# Side-chain swaps in an antibody Fv against a Proteiniclasticum DUF192 protein

The site on this DUF192 domain-containing protein from Proteiniclasticum mixes aromatic and aliphatic side chains with basic residues and exposed backbone. A binder must cover the nonpolar surface while compensating the polar groups it strips of water.

Target sequence: MTVVLKKENGEVLLENLKEAQGFMGRFKGLMGKTSLPDNEGLRITPCNSIHCFFMRMNIDVLFLDENLCVVHTIFDMKPWRISKVIRGAKSVVEAESGVFQGKVKVGDCLSIGT

Starting Fv: VH: QVQLVQSGAEVKKPGSSVKVSCKASGGNPKEYLISWVRQAPGQGLEWMGWITFAADQTNYAQKFQGRVIITADESSNTAYMELNSLKSEDTAVYYCAKGVPTGGHYLMASGGVVMAIWGQGTMVTVSS VL: DIVLTQTPLSLPVSLGDQASISCRSSQSLLNSNYGNNLHWYLQKPGQSPKLLIYKVSNRFSGVPDRFSGSGSGTDFTLKISRVEAEDLGVYFCSQEGVLVRYTFGAGTKLELK

Computed backbone of the complex, before any changes:
Amino acid sequence: MTVVLKKENGEVLLENLKEAQGFMGRFKGLMGKTSLPDNEGLRITPCNSIHCFFMRMNIDVLFLDENLCVVHTIFDMKPWRISKVIRGAKSVVEAESGVFQGKVKVGDCLSIGT
Amino acid sequence: QVQLVQSGAEVKKPGSSVKVSCKASGGNPKEYLISWVRQAPGQGLEWMGWITFAADQTNYAQKFQGRVIITADESSNTAYMELNSLKSEDTAVYYCAKGVPTGGHYLMASGGVVMAIWGQGTMVTVSS
Amino acid sequence: DIVLTQTPLSLPVSLGDQASISCRSSQSLLNSNYGNNLHWYLQKPGQSPKLLIYKVSNRFSGVPDRFSGSGSGTDFTLKISRVEAEDLGVYFCSQEGVLVRYTFGAGTKLELK
């Protein structure tokens, strides 16, 4: 299932937000790739910490509370890193590095829809 | 194919320290996540911590925090586990194990990591 | 920390029997990016543990198809359709979560009657 991620002002951040488990079914065809398709992001729920072990691309990461408000960001997170446990985070959205930087800050509230 | 070879058995007195080595061969050292797991005689498995070679980053089980030090030497492809202030309860076989991703790992954060490759174990006996 | 409870702790069998081992988690292991990160290891006498099944039901390389895993959330099962002598030993379930912090069940000893 794909949905759109937006800021409260209506600005579209991702046109193709997926739950990570759904992404796994596509992954066989992505073997050896170093990027996601344009406008694609992955949501991880429940989640208050992430690791990039074995990854082969840099990502931008948003940590969201239960109201989808941003409580923490990590931009250009390199492989083989692990974040701290982020208090108040209930989910994480990841996208390719550069997608959120300059567009999203702590305190922004987002919406997920069609 | 990755193989893990550990240092030999040790006999220690209470209050001392032990340092066990785990030498890896094969694979790419920058992709090593090495865990240490112990097993007391007749008992189950107990995870102690891990280290990533790429980031030189460690994580320790709460039970061993403050007593265990896990290190890596990239030049020799060797991980080390040091356990301090030994007690008789620390008598166990100590294993190293290499993590392997369970899928989705190249493009998705927080993929599962399973201990697929194990060393032969190192018996450490602590006796007074 | 997540506690894994295995039953039974000892499972006497005859060769050729079907065997079933249970692992129950103190909290759900279901995660949107992994599914259930519940794994099974076999430790034969005098040997290191060996990975048998990962992510509930996936057989690791070289593991015979007489081994199967099932379950979701908090309740998981390992089955052996026809026990062979090489299957004797102690079976452990494990999980690691998103923080990659491992815990193990206490083990189930599969042994001859």

All structures are computed, and every statement about binding is a prediction drawn from a modelled interface rather than a measurement. Numbering runs sequentially along each chain, with binder residues marked VH or VL. Each variant is built on and compared with the best design so far, called the reference.

## VL E96Q

With VL E96Q, the modelled complex seems more tightly bound. Neither glutamate nor glutamine at this CDR-L3 position makes a lasting target contact, so removing the charge presumably acts indirectly. Elsewhere, VH Leu33, VH Gln57 and VL Leu99 gain contacts with target Phe54, Ile82 and Ile50, respectively, while VL Ser32 loses a hydrogen bond to target Gln21. This variant becomes the reference.

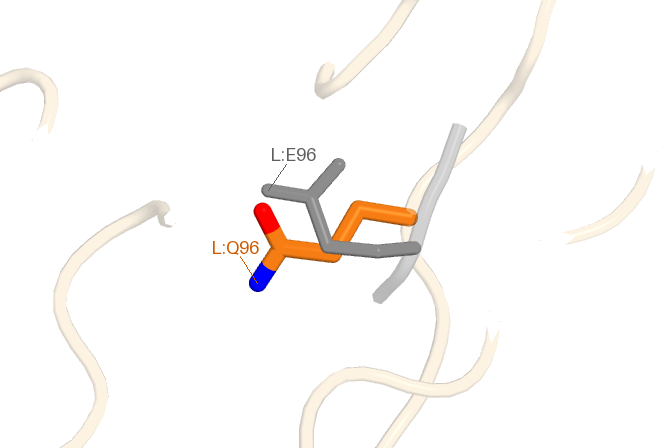
VL E96Q, with the old side chain gray and the new one orange; target residues, blue in close-ups, are too distant to appear here. Each close-up shows one of several predicted models, with close polar atoms joined by dashes; only those that persist from model to model count as bonds in the text.

## VL Y34F

Predicted binding by the VL Y34F variant resembles that of the reference. The CDR-L1 tyrosine only grazes target Ile44, and phenylalanine grazes target Phe27 and Ile44, suggesting that the hydroxyl contributes little. The swap is not kept.

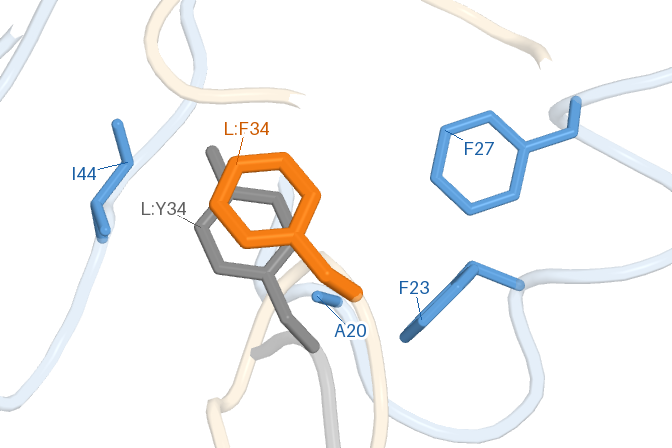
VL Y34F beside target Ala20, Phe23, Phe27 and Ile44.

## VH K30P / VL S32P

VH K30P / VL S32P yields a binder predicted to be on par with the reference, which stands. VH position 30 stays marginal to target Trp80. In CDR-L1, proline lacks serine's hydroxyl and amide hydrogen, and it trades hydrogen bonds with target Thr45 for packing against target Pro46. New CDR-H2 hydrogen bonds to the target backbone at Trp80 and Ile82 may offset that loss.

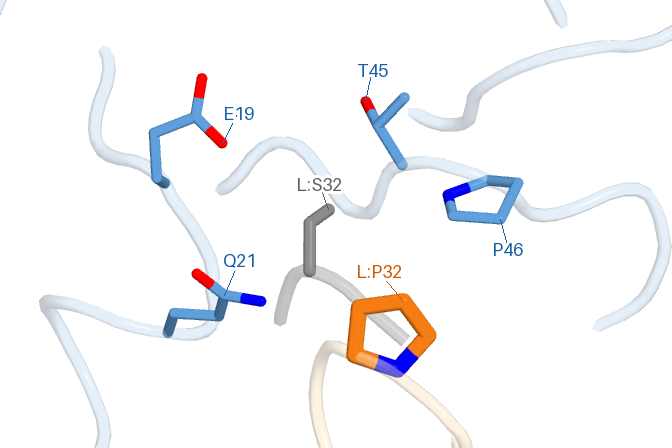
VL S32P beside target Glu19, Gln21, Thr45 and Pro46.

## VH M115L

For VH M115L, the prediction is that binding holds steady. Neither hydrophobic side chain at this CDR-H3 position engages the target consistently, and the loss of packing elsewhere, on target Phe54 and His51, carries no evident cost. The reference is unchanged.

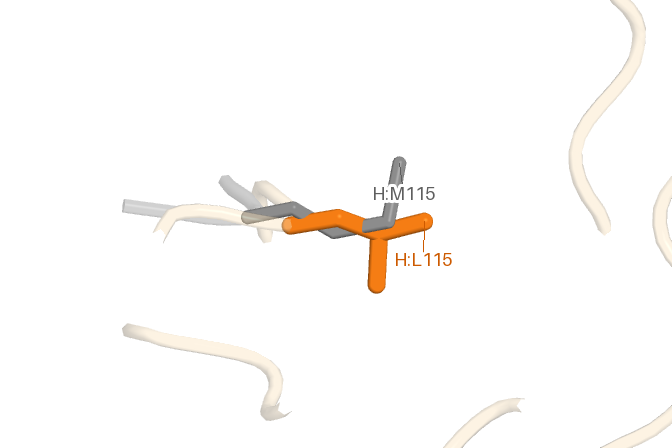
VH M115L, with no target residue near enough to draw.

## VH Y32F / VL V100I

With VH Y32F / VL V100I, the modelled complex seems more loosely bound. The new CDR-H1 phenylalanine brushes target Trp80, and the CDR-L3 isoleucine rests on target His51 and Phe53 as valine does. These contacts do not explain the decline, and both swaps are dropped.

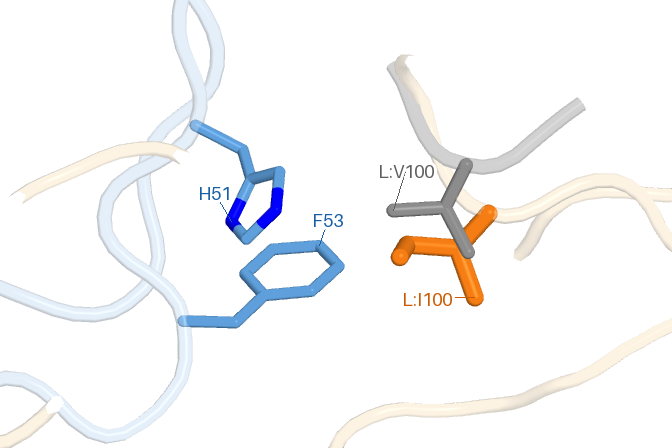
VL V100I beside target His51 and Phe53.

## VH Q57V/M108E / VL N33D/L99Q

Predicted binding by the VH Q57V/M108E / VL N33D/L99Q variant falls far behind that of the reference, and no reliable complex emerges. In the reference, VH Met108 lies against target Ala20, Phe23, Met24 and Leu42, and VL Asn33 against target Ile44. VH Gln57 and VL Leu99 both meet target Ile82. Burying carboxylates against nonpolar surface and making the leucine polar are plausible costs, although no swap is isolated.

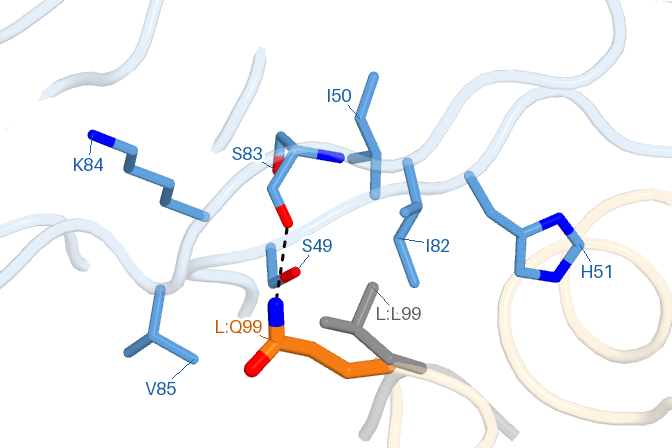
VL L99Q near target Ser49, Ile50, His51, Ile82 and Val85.

## VH E31D/D56G/G99I / VL Y34F

VH E31D/D56G/G99I / VL Y34F yields a binder predicted to be better than the reference. The shorter VH Asp31 keeps contact with target Trp80 but gives up the salt bridge to target Arg56. VH position 56 still lacks a steady contact, and VH position 99 still grazes target Phe54. VL Phe34 now settles against target Ile44, and VH Ala55 reaches target Arg81. Added packing or the removal of a negative charge near a basic surface may outweigh the lost polar bonds, but credit cannot be assigned; VL Y34F alone makes no clear difference. All four swaps enter the reference.

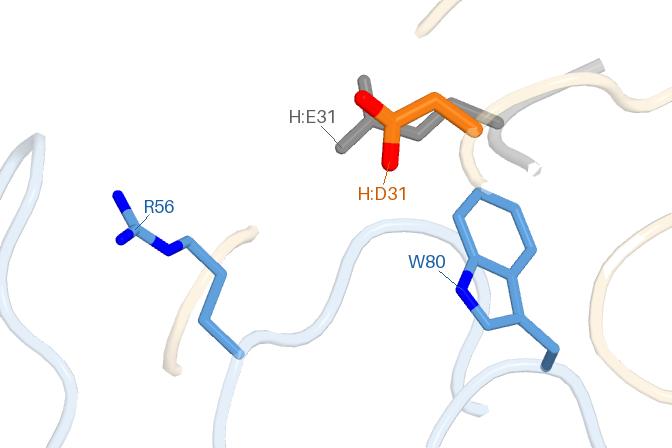
VH E31D beside target Arg56 and Trp80.

## VH D31E/T52I/V100P / VL S32P

For VH D31E/T52I/V100P / VL S32P, the prediction is that binding deteriorates sharply, and the Fv cannot be placed with confidence. In the reference, VH Thr52 contacts target Phe53 and Trp80 and hydrogen-bonds to the latter's backbone. Isoleucine lacks its hydroxyl, while proline at VH position 100 may distort CDR-H3. These are the likelier causes, since VH Glu31 and VL Pro32 are tolerated in earlier designs.

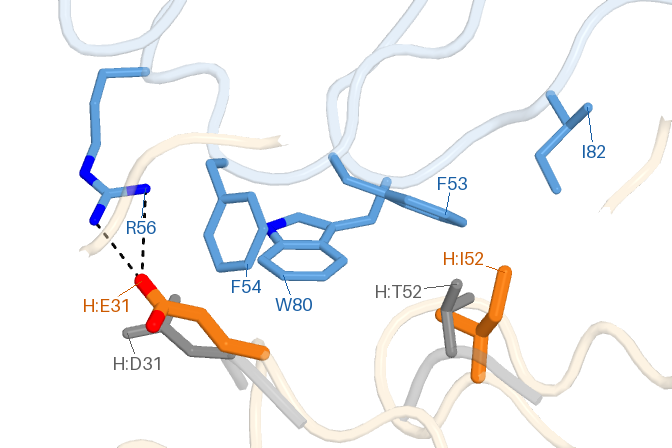
VH D31E/T52I near target Phe53, Phe54, Arg56, Trp80 and Ile82.

## VH V100I/G104S/A109L/S110D

With VH V100I/G104S/A109L/S110D, the modelled complex seems far more loosely bound. Within CDR-H3, VH Ile100 remains peripheral and VH Ser104 meets target Lys28. VH Leu109 reaches target Cys52 and Ile59 but loses alanine's backbone hydrogen bond to target Glu94, and VH Asp110 loses serine's bonds to target His51. The backbone bond between VH Tyr106 and target Arg56 also disappears. New packing apparently cannot replace this hydrogen-bond network.

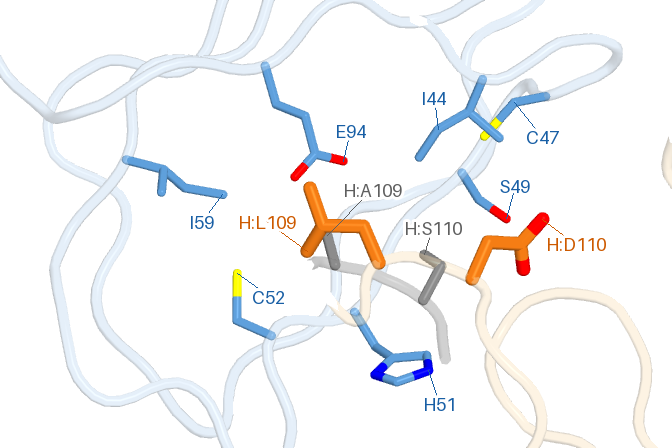
VH A109L/S110D near target Cys47, Ser49, His51, Cys52, Ile59 and Glu94.

## VH A55Y/Q57Y/L107S / VL L99F

Predicted binding by the VH A55Y/Q57Y/L107S / VL L99F variant trails that of the reference by a wide margin. VH Leu107 nests among target Phe23, Leu30, Leu36 and Met57, whereas serine, in a shifted complex, only skims target Ile44 and Glu94. The new aromatic residues find target Trp80, Arg81 and Ile82. Loss of a hydrophobic anchor could explain the shift, as could the added bulk.

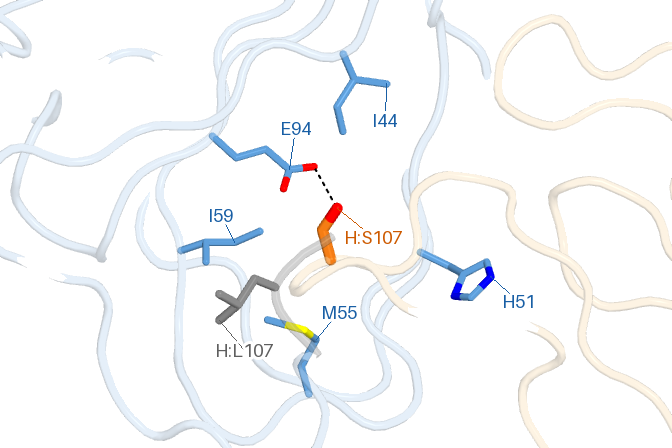
VH L107S, with the old binder overlaid on the new pose, near target Ile44, His51, Met55, Ile59 and Glu94.

## VH P101I / VL V100I

VH P101I / VL V100I yields a binder predicted to be much poorer than the reference, with no dependable binding geometry. In the reference, VH Pro101 lies on target Phe54 and may also stiffen CDR-H3, which isoleucine would do less well. VL V100I, beside target His51 and Phe53, also occurs in an earlier unfavorable pair, so either swap may contribute.

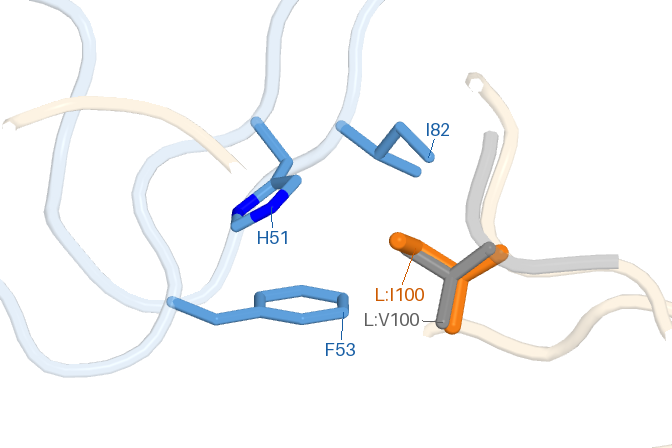
VL V100I beside target His51, Phe53 and Ile82.

## VL N31H

For VL N31H, the prediction is that binding deteriorates. Both side chains at this CDR-L1 position make only glancing contact with target Pro46. Farther away, VL Val98 gains target Ile50, but VH Asp31 and Ala55 lose target Trp80, and VH Gln57 loses target Ile82. The larger ring may alter how the Fv sits, though the local contacts show no cause.

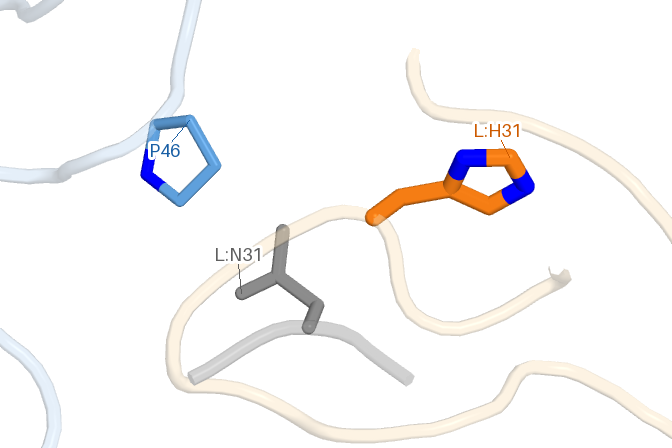
VL N31H beside target Pro46.

## VH I99G/G111R

With VH I99G/G111R, the modelled complex seems more tightly bound. The restored VH Gly99 still grazes target Phe54, and VH Arg111 keeps glycine's backbone hydrogen bond to target His51. The gains appear at VH Tyr106, which now hydrogen-bonds to the backbone of target Gly32 and Lys33, although some packing is lost elsewhere. The pair may seat CDR-H3 more favorably, and both swaps are carried forward.

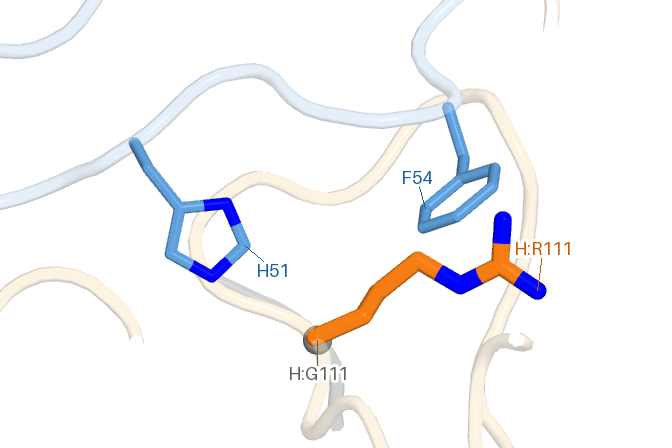
VH G111R beside target His51 and Phe54.

## VH G104N

Predicted binding by the VH G104N variant falls far below that of the reference. Glycine lightly touches target Met24 and Phe27, whereas asparagine holds no contact, and VH Tyr106 loses its bonds to target Gly32 and Lys33. Glycine may permit a loop conformation that side chains disfavor, consistent with the earlier variant containing VH G104S.

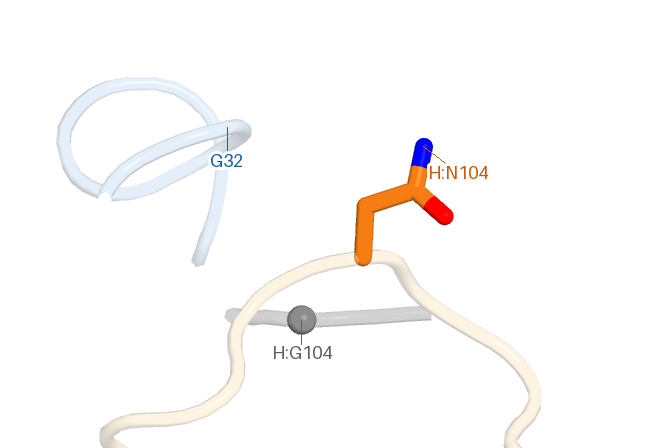
VH G104N, with the old binder overlaid on the new pose, near target Gly32.

## VH R111Y

VH R111Y yields a binder predicted to be much poorer than the reference. The backbone bond to target His51 survives, but VH Tyr106 again loses its bonds to target Gly32 and Lys33, and VH His105 leaves target Leu30. Because glycine, arginine and tyrosine all bond to target His51, the side chain probably matters through its influence on the surrounding loop.

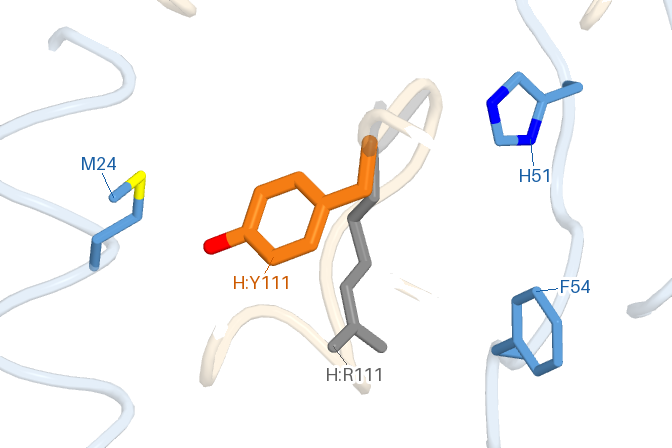
VH R111Y near target Met24, His51 and Phe54.

## VH K30Y/P101M/Y106A/L107I

For VH K30Y/P101M/Y106A/L107I, the prediction is that binding deteriorates greatly. VH Tyr30 gains packing on target Trp80, and VH Met101 retains target Phe54. VH Ala106 keeps the backbone bond to target Arg56 but loses those to target Gly32 and Lys33, while VH Ile107 exchanges target Leu30 for Phe23. Removing the tyrosine is a plausible cause, though it is not tested alone.

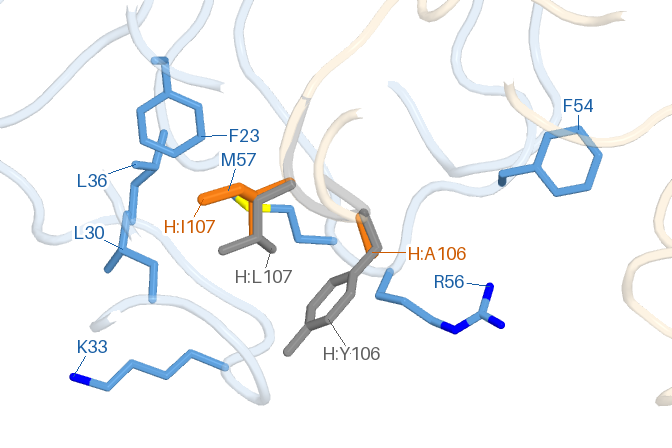
VH Y106A/L107I near target Phe23, Leu30, Lys33, Leu36, Arg56 and Met57.

## The resulting design and the site's preferences

The best design comes from the VH I99G/G111R variant and differs from the start by VH E31D/D56G/G111R / VL Y34F/E96Q. It is predicted to bind far better than the starting Fv, with a confidently modelled interface.

Final Fv: VH: QVQLVQSGAEVKKPGSSVKVSCKASGGNPKDYLISWVRQAPGQGLEWMGWITFAAGQTNYAQKFQGRVIITADESSNTAYMELNSLKSEDTAVYYCAKGVPTGGHYLMASRGVVMAIWGQGTMVTVSS VL: DIVLTQTPLSLPVSLGDQASISCRSSQSLLNSNFGNNLHWYLQKPGQSPKLLIYKVSNRFSGVPDRFSGSGSGTDFTLKISRVEAEDLGVYFCSQQGVLVRYTFGAGTKLELK

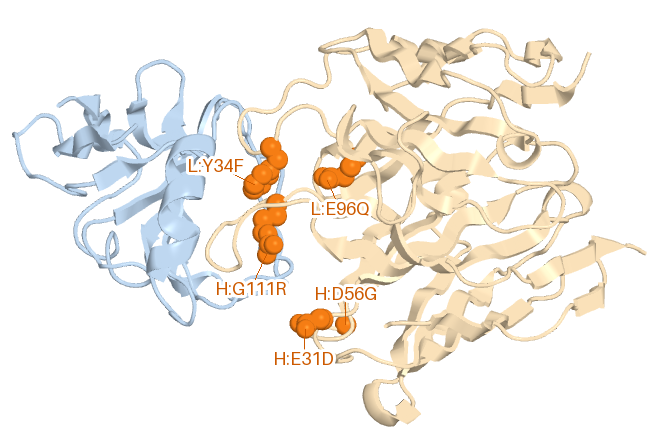
The final complex, with the target pale blue, the binder pale orange and side chains that differ from the start as orange spheres.

The predictions favor a CDR-H3 that combines hydrophobic anchors with backbone hydrogen bonds. Nonpolar VH Leu107 and Met108 cover target Phe23, Phe27, Leu30, Leu36, Leu42 and Met57. VH Tyr106 bonds to target Gly32, Lys33 and Arg56, while the small VH Ala109 and Ser110 bond to target Glu94 and His51. Single swaps support glycine over asparagine at VH position 104 and arginine over tyrosine at VH position 111.

Around this core, the models favor keeping VH Trp50, Thr52 and Pro101 and VL Leu99 and Val100 against target Phe53, Phe54, Trp80 and Ile82. Removing acidic residues without steady contacts accompanies predicted gains, and the salt bridge to target Arg56 appears dispensable. The predictions disfavor polar or charged replacements for the anchors, larger side chains at VH positions 109 and 110, and proline changes in CDR-H3, although these cautions rest on variants with several swaps.